# Fitting an antibody to an acidic loop on a phage protein

A glutamate flanked by two cysteines sits at the centre of this site on a phage protein. The binder is an antibody Fv, with a heavy chain (HC) and a light chain (LC). Every structure and binding outcome here comes from prediction, not experiment.

Target sequence: MALTKINVEIFVEMYDCECCGAYDTVSVTDDKGNDWYYDGHFGGTNCPFPIKTYSIRETKKNARKWYRENGFDAKISVSDKRM

Starting design: VH: EVKLVESGGGLVQPGGSRKLSCAASGFTVGNDLMAWVRQAPGKGPEWVAFILPGSDNKYYADTVTGRFTISRENAKNTLYLEMSSLRSEDTAMYYCARITPPTRRRKRSSYWGQGTSVTVSS VL: DVVMTQTPLSLPVSLGDQASISCRSSQSLLYKYGYILLHWYLQKPGQSPKLLIYKLSNRISGVPDRFSGSGSGTDFTLKISRVEAEDLGVYFCSQSLKPMATFGGGTKLEIK

Computed backbone of the complex, before any changes:
Amino acid sequence: MALTKINVEIFVEMYDCECCGAYDTVSVTDDKGNDWYYDGHFGGTNCPFPIKTYSIRETKKNARKWYRENGFDAKISVSDKRM
Amino acid sequence: EVKLVESGGGLVQPGGSRKLSCAASGFTVGNDLMAWVRQAPGKGPEWVAFILPGSDNKYYADTVTGRFTISRENAKNTLYLEMSSLRSEDTAMYYCARITPPTRRRKRSSYWGQGTSVTVSS
Amino acid sequence: DVVMTQTPLSLPVSLGDQASISCRSSQSLLYKYGYILLHWYLQKPGQSPKLLIYKLSNRISGVPDRFSGSGSGTDFTLKISRVEAEDLGVYFCSQSLKPMATFGGGTKLEIK
């Protein structure tokens, strides 16, 4: 069966959490309206696949695996705005 | 529309207990960092506790550690603060807060409810 | 602990005036890549505090450009170029360099 194509965006930035201090964060959005994030300090996440702030390559691999298992062929773009 | 409605405040004697509730709508409480913040009359706010999305990892201010417990019930979309061994210093307005990092789809936001008052007095 | 000290405690103004509110931290709020982790909140009468400016000078969406934040080191300033009635209330600065974040004691902006 052919997988459905989906656009996925990975957005990386430094986030200054109002209560909890500053840390790197990763967010993932897609064409289905998913909007997940991972905090790079406490490990808090609502993302269904593993995110590694220190390895965008590994994060993309994990994303493609999860999307494939859910019937999607993911086209992933990355924006890293930590500077 | 995001709403946070706190309840469960009131007058309590020193050493007593209280459980605060925060009913959330317009988002899923398990998906965001949720916090309790308090403000004593005439004072600046103080962050009390926060709970991470997706997990039960919880963090507390030193002033409440061992006495307060933050929790959530995803089925009811509700955040809780259980307070025990209450002291007069705990007298404050207690706000529930949603702390949202930015994504490509949404802007950074910070939303506090209207608060529920707790008065600890004999 | 990072102590945040605001001056003045009360700032009486006429509508249309420029207002300046000062905040000092007990230590530098400089984070890596040059970020300064200083924020401003406004608490209008009968309301909860609301985030106004984050990371020194970034306005939250919907905040008018008459609000500007600046500073360096341990000294920070919030300016309002032309005060309007909706700007009245108590302003708090806060730091988010270290958890738990801490707030200043507040500056009340009020009519003369």

Numbering is sequential along each chain. Binder residues carry HC or LC, and residues without a prefix belong to the target. The central glutamate, E18, starts out hydrogen-bonded to HC W47, HC S110 and LC Y41. Each candidate is built from and compared with the parent sequence, the best design so far.

## 1. What do HC I99T, HC R105Y and LC L37I do?

Computed binding is essentially unchanged, so the parent sequence stays. In CDR-H3, HC T99 exchanges nonpolar contact with E18 for hydrogen bonds to Y15 and E18. HC Y105 gives up a bond to the D30 backbone and rests against T29, while LC I37 fits closer to M14, D16 and A22. Gains and losses may cancel.

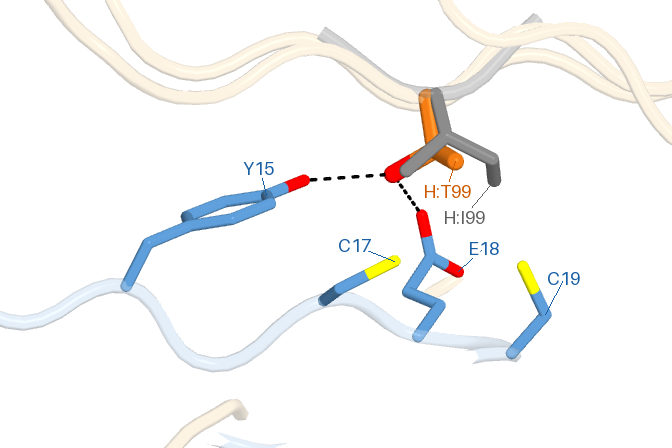
HC I99T near Y15 and E18, with the old side chain gray, the new one orange and target residues blue. Here and below, any dashes link polar atoms that lie close in one sampled model; the text counts only contacts that most of the models share.

## 2. How does HC P53A fare?

It is predicted to bind better and becomes the parent sequence. This CDR-H2 position keeps its contact with Y37 and adds a backbone hydrogen bond with T45. Alanine has the amide hydrogen that proline lacks and allows more backbone freedom, either of which could explain the gain.

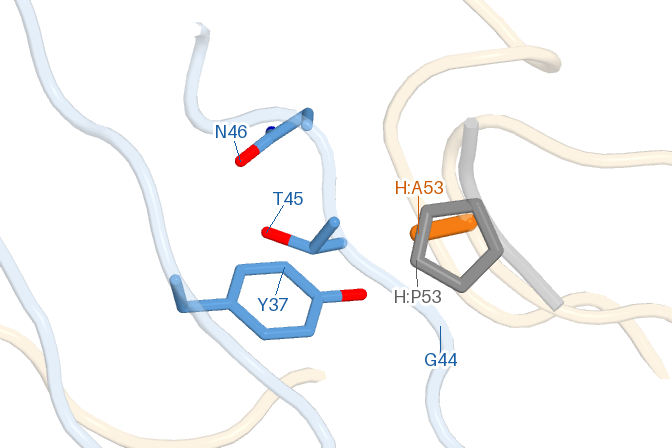
HC P53A beside Y37, G44, T45 and N46.

## 3. What follows from HC I99Q and LC K55M?

The modelled interface deteriorates. HC Q99 hydrogen-bonds to E18 and reaches C17 and C19. However, LC M55 in CDR-L2 loses a hydrogen bond to D16 and removes a positive charge beside it, which may be costly. HC A53 also lets go of Y37 and T45.

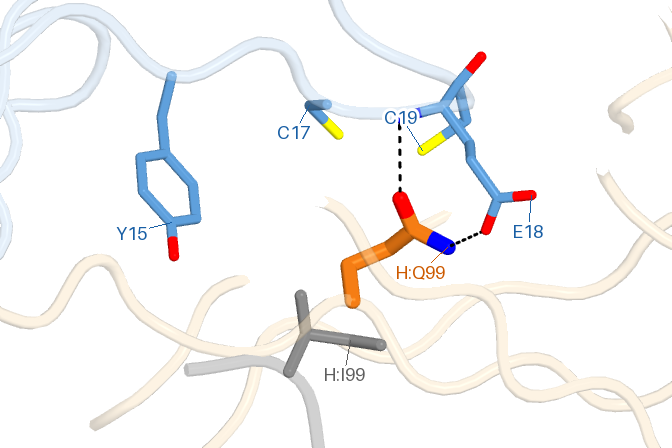
HC I99Q among Y15, C17, E18 and C19.

## 4. How do HC T100D, LC Y33W and LC L97V affect the design?

Computed binding goes down. HC D100 loses a backbone hydrogen bond to Y15 and brings negative charge toward an acidic site. In CDR-L1, LC W33 lies against R82 and M83 but lacks the tyrosine's bond to D24. LC position 97 stays marginal, so the other mutations are likelier causes.

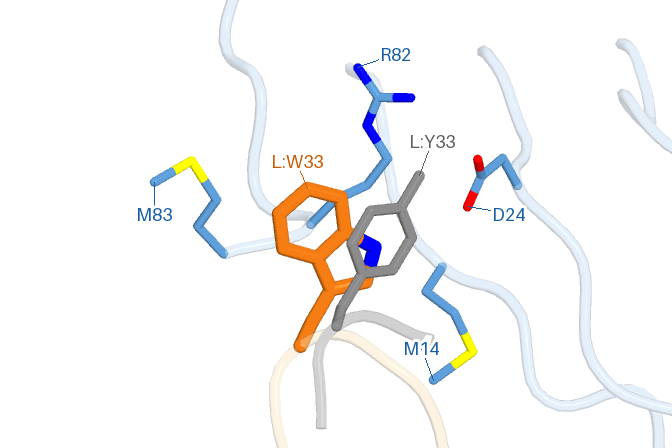
LC Y33W with M14, D24, R82 and M83.

## 5. What happens with LC Y33E, LC K55I and LC A101Y?

This candidate is predicted to bind far worse, with no reliable placement on the target. In the parent sequence, LC Y33 bonds to D24, LC K55 meets D16, and LC A101 in CDR-L3 pairs its backbone with C19. Charge repulsion at D24, a lost lysine and crowding at C19 are all plausible causes.

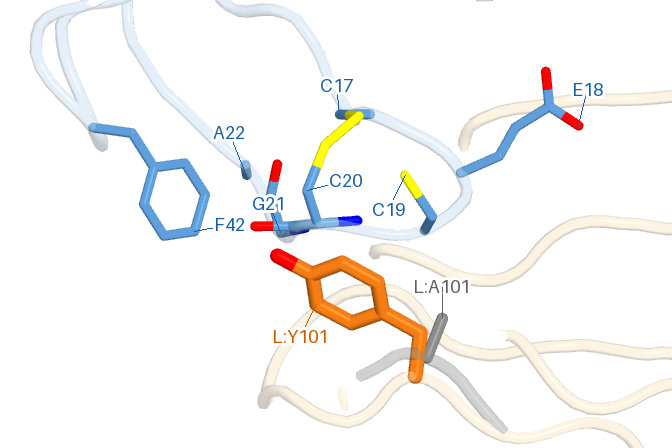
LC A101Y laid onto the parent's pose, near E18, C19, C20 and F42.

## 6. Where do HC R105G, HC R108L and HC S109D lead?

They are predicted to be damaging. HC L108 cannot keep the arginine's salt bridge with D16, and HC D109 places a negative charge near E18. HC G105 trades T29 and D30 for a backbone bond to E13. A less positive CDR-H3 probably suits this acidic surface poorly.

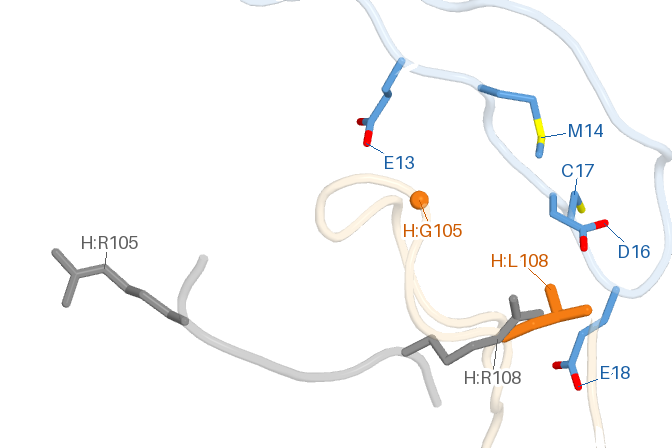
HC R105G and HC R108L near E13, D16 and E18.

## 7. What comes of HC F50Q, LC Y31R and LC S96N?

Computed binding falls steeply, and the model finds no trustworthy pose. The parent's HC F50 covers C19, C20 and F42, while LC Y31 lies against M14 and A22. LC S96 sits close to E18 and pairs backbones with A22. Replacing rings with polar groups likely spoils hydrophobic packing, and asparagine may crowd the serine's space.

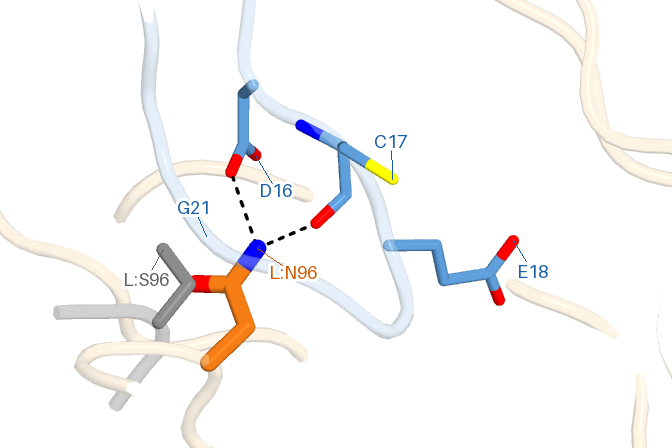
LC S96N beside D16, C17, E18 and G21.

## 8. What is the effect of HC G54S and LC Y33K?

The pair is predicted to bind worse. HC S54 in CDR-H2 gains a hydrogen bond to the T45 backbone, but HC A53 loses its own. LC K33 holds no lasting contact, where tyrosine engaged M14, D24 and R82. A positive charge alone seems a poor substitute for that ring.

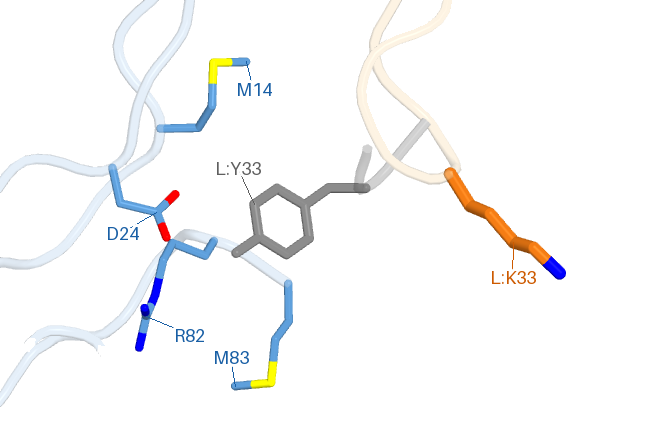
LC Y33K with M14, D24, R82 and M83.

## 9. How does the design respond to HC L52I, HC S110D and LC L37R?

The modelled interface deteriorates sharply, leaving the pose uncertain. HC S110 bonds to E18 in the parent sequence, so aspartate there would probably repel its partner. Arginine may be too long for the space LC L37 fills beside A22, and HC I52 may alter the fit against F42 and G44.

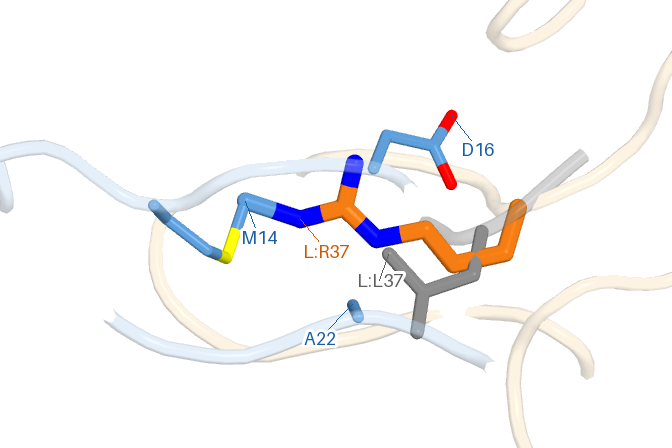
LC L37R near M14, D16 and A22.

## 10. What about HC T103Y, HC R105N and LC M100L?

Computed binding drops. In CDR-H3, HC Y103 keeps S27 and gains a backbone bond to E13 but loses the hydrogen bond to D35. HC N105 leaves T29 and D30, and LC L100 remains peripheral. These losses, with that of the HC W47 bond to E18, may outweigh the gains.

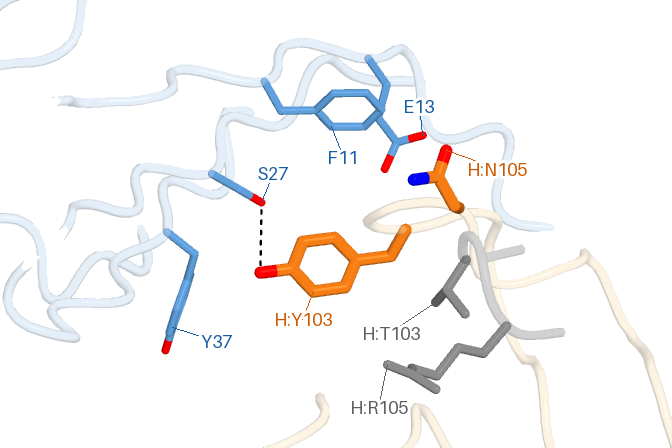
HC T103Y and HC R105N with F11, E13, S27 and Y37.

## 11. What do HC T103L, LC L37W and LC A101H bring?

They are predicted to be severely damaging, and no dependable complex emerges. Leucine cannot reproduce the HC T103 side-chain bond to D35. The other mutations put rings where smaller residues meet A22 and C19, so crowding is a reasonable guess.

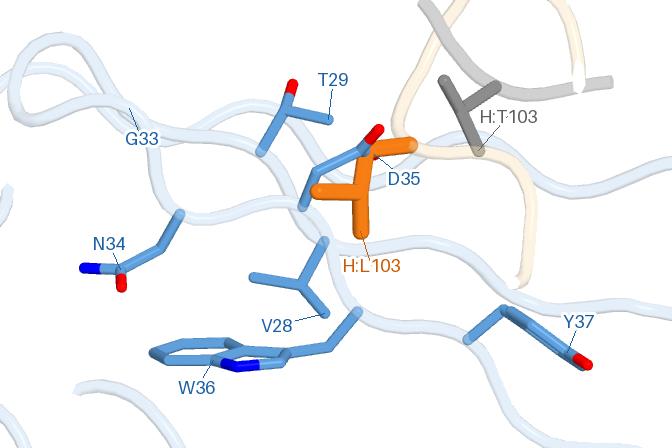
HC T103L laid onto the parent's pose, near D35, W36 and Y37.

## 12. How do HC P102S, HC R106F and LC Y33A turn out?

The candidate is predicted to bind worse. Its pose shifts, with HC S102 in CDR-H3 leaving Y15 to hydrogen-bond with D16. Neither HC F106 nor LC A33 keeps a stable contact, and HC W47 loses its bond to E18. Removing the proline's rigidity or the tyrosine's reach could account for the movement.

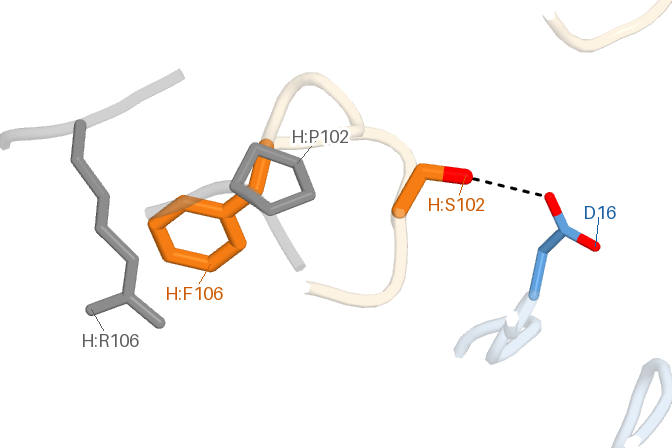
HC P102S and HC R106F, shown with D16.

## 13. What results from HC N31D and LC Y35T?

The modelled interface deteriorates. LC T35 in CDR-L1 still touches M14 but lacks the tyrosine's hydrogen bond to the R82 backbone, presumably because it is too short. HC D31 in CDR-H1 only brushes Y37, and the bond between HC A53 and T45 disappears.

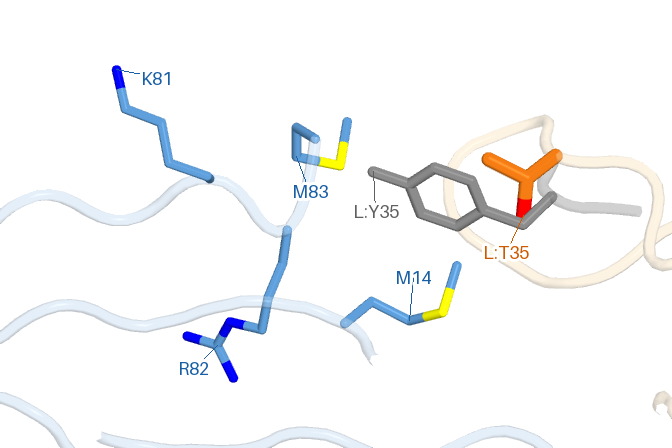
LC Y35T beside M14, K81, R82 and M83.

## 14. What do HC G54F and LC L97V change?

Computed binding goes up, and both mutations enter the parent sequence. Where glycine scarcely reached T45, HC F54 spreads across Y37, T45 and N46, although HC A53 loses its contacts with Y37 and T45. LC V97 only grazes G21 and A22. The ring's added surface is the likelier cause, though it is never tested alone.

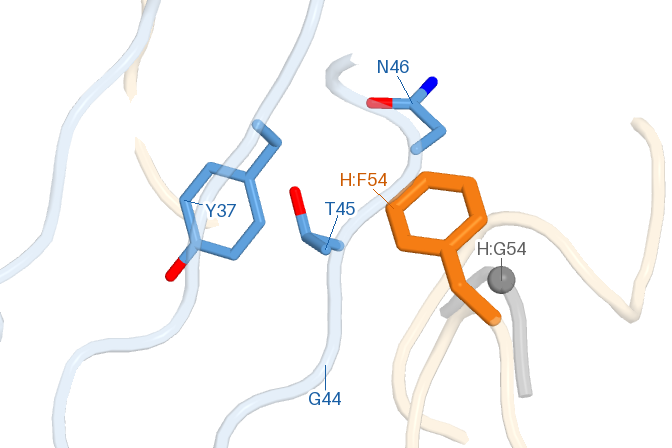
HC G54F with Y37, G44, T45 and N46.

## 15. How do HC L52P, HC I99L and HC T103R perform?

The modelled interface improves, making this the parent sequence. HC R103 keeps S27, reaches Y37 and forms a salt bridge with D35. HC L99 extends its contact from E18 to C19, HC P52 retains F42, and HC L33 now meets C17 and C20. Charge pairing and closer packing may both contribute.

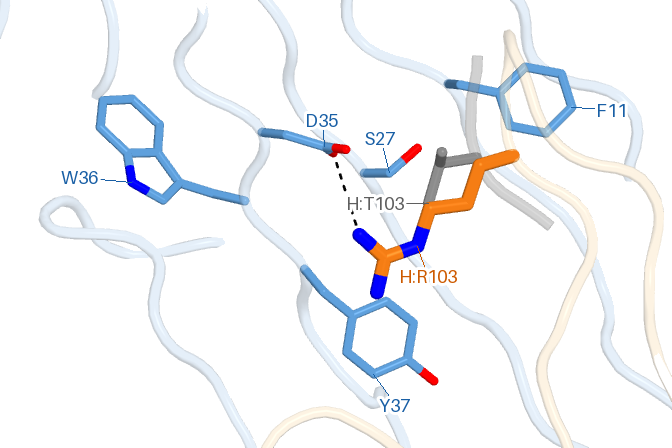
HC T103R among F11, S27, D35, W36 and Y37.

## 16. What happens with HC Y59L, HC R103E and LC A101T?

The candidate is predicted to bind worse and is set aside. HC L59 in CDR-H2 keeps F42 and adds C20, while LC T101 adds a bond to the E18 backbone. HC E103, however, loses S27, Y37 and the D35 salt bridge. Reversing that charge is the most plausible cost.

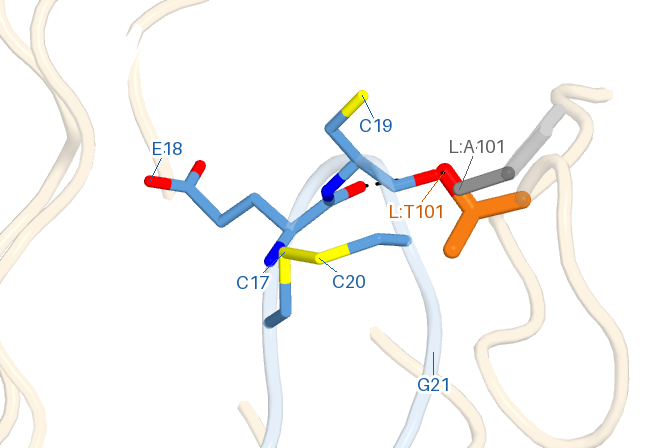
LC A101T beside C17, E18, C19, C20 and G21.

## Which design comes out ahead?

Candidate 15 is the overall best, predicted to bind far better than the start and with a confidently modelled interface. It carries HC L52P, HC P53A, HC G54F, HC I99L, HC T103R and LC L97V.

Final design: VH: EVKLVESGGGLVQPGGSRKLSCAASGFTVGNDLMAWVRQAPGKGPEWVAFIPAFSDNKYYADTVTGRFTISRENAKNTLYLEMSSLRSEDTAMYYCARLTPPRRRRKRSSYWGQGTSVTVSS VL: DVVMTQTPLSLPVSLGDQASISCRSSQSLLYKYGYILLHWYLQKPGQSPKLLIYKLSNRISGVPDRFSGSGSGTDFTLKISRVEAEDLGVYFCSQSVKPMATFGGGTKLEIK

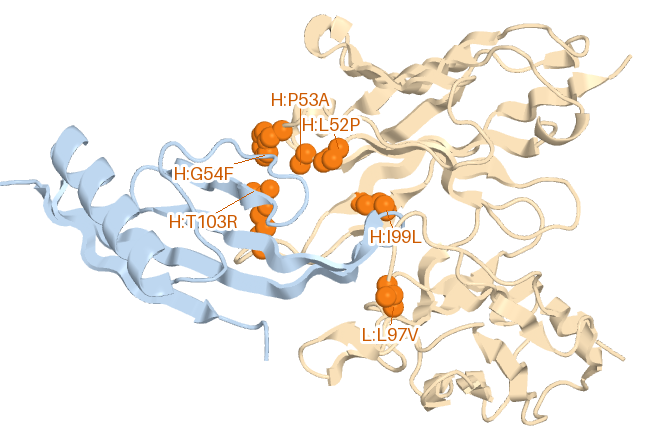
The final complex, with the target pale blue, the binder pale orange and the changed side chains as orange spheres.

## What does this target want from a binder?

The predictions favor neutral hydrogen-bond donors around E18, supplied by HC W47, HC S110 and LC Y41. The neighbouring cysteines and F42 suit nonpolar cover from HC L33, HC F50 and HC L99, with compact LC A101 pairing against the C19 backbone.

Farther out, the models favor positive side chains facing the acids: HC R103 at D35, HC R104 at E9, HC R108 at D16 and LC K32 at D24. They also favor alanine at HC 53, an aromatic ring at HC 54 over Y37 and T45, and tyrosines at LC 31, 33 and 35 around M14.

The changes to avoid are new acids near target acids, bulky residues at LC 37 or LC 101, and loss of those tyrosines. These warnings come from combined mutations, so each is an inference. Extra hydrogen bonds alone do not guarantee better computed binding, especially when established contacts are lost.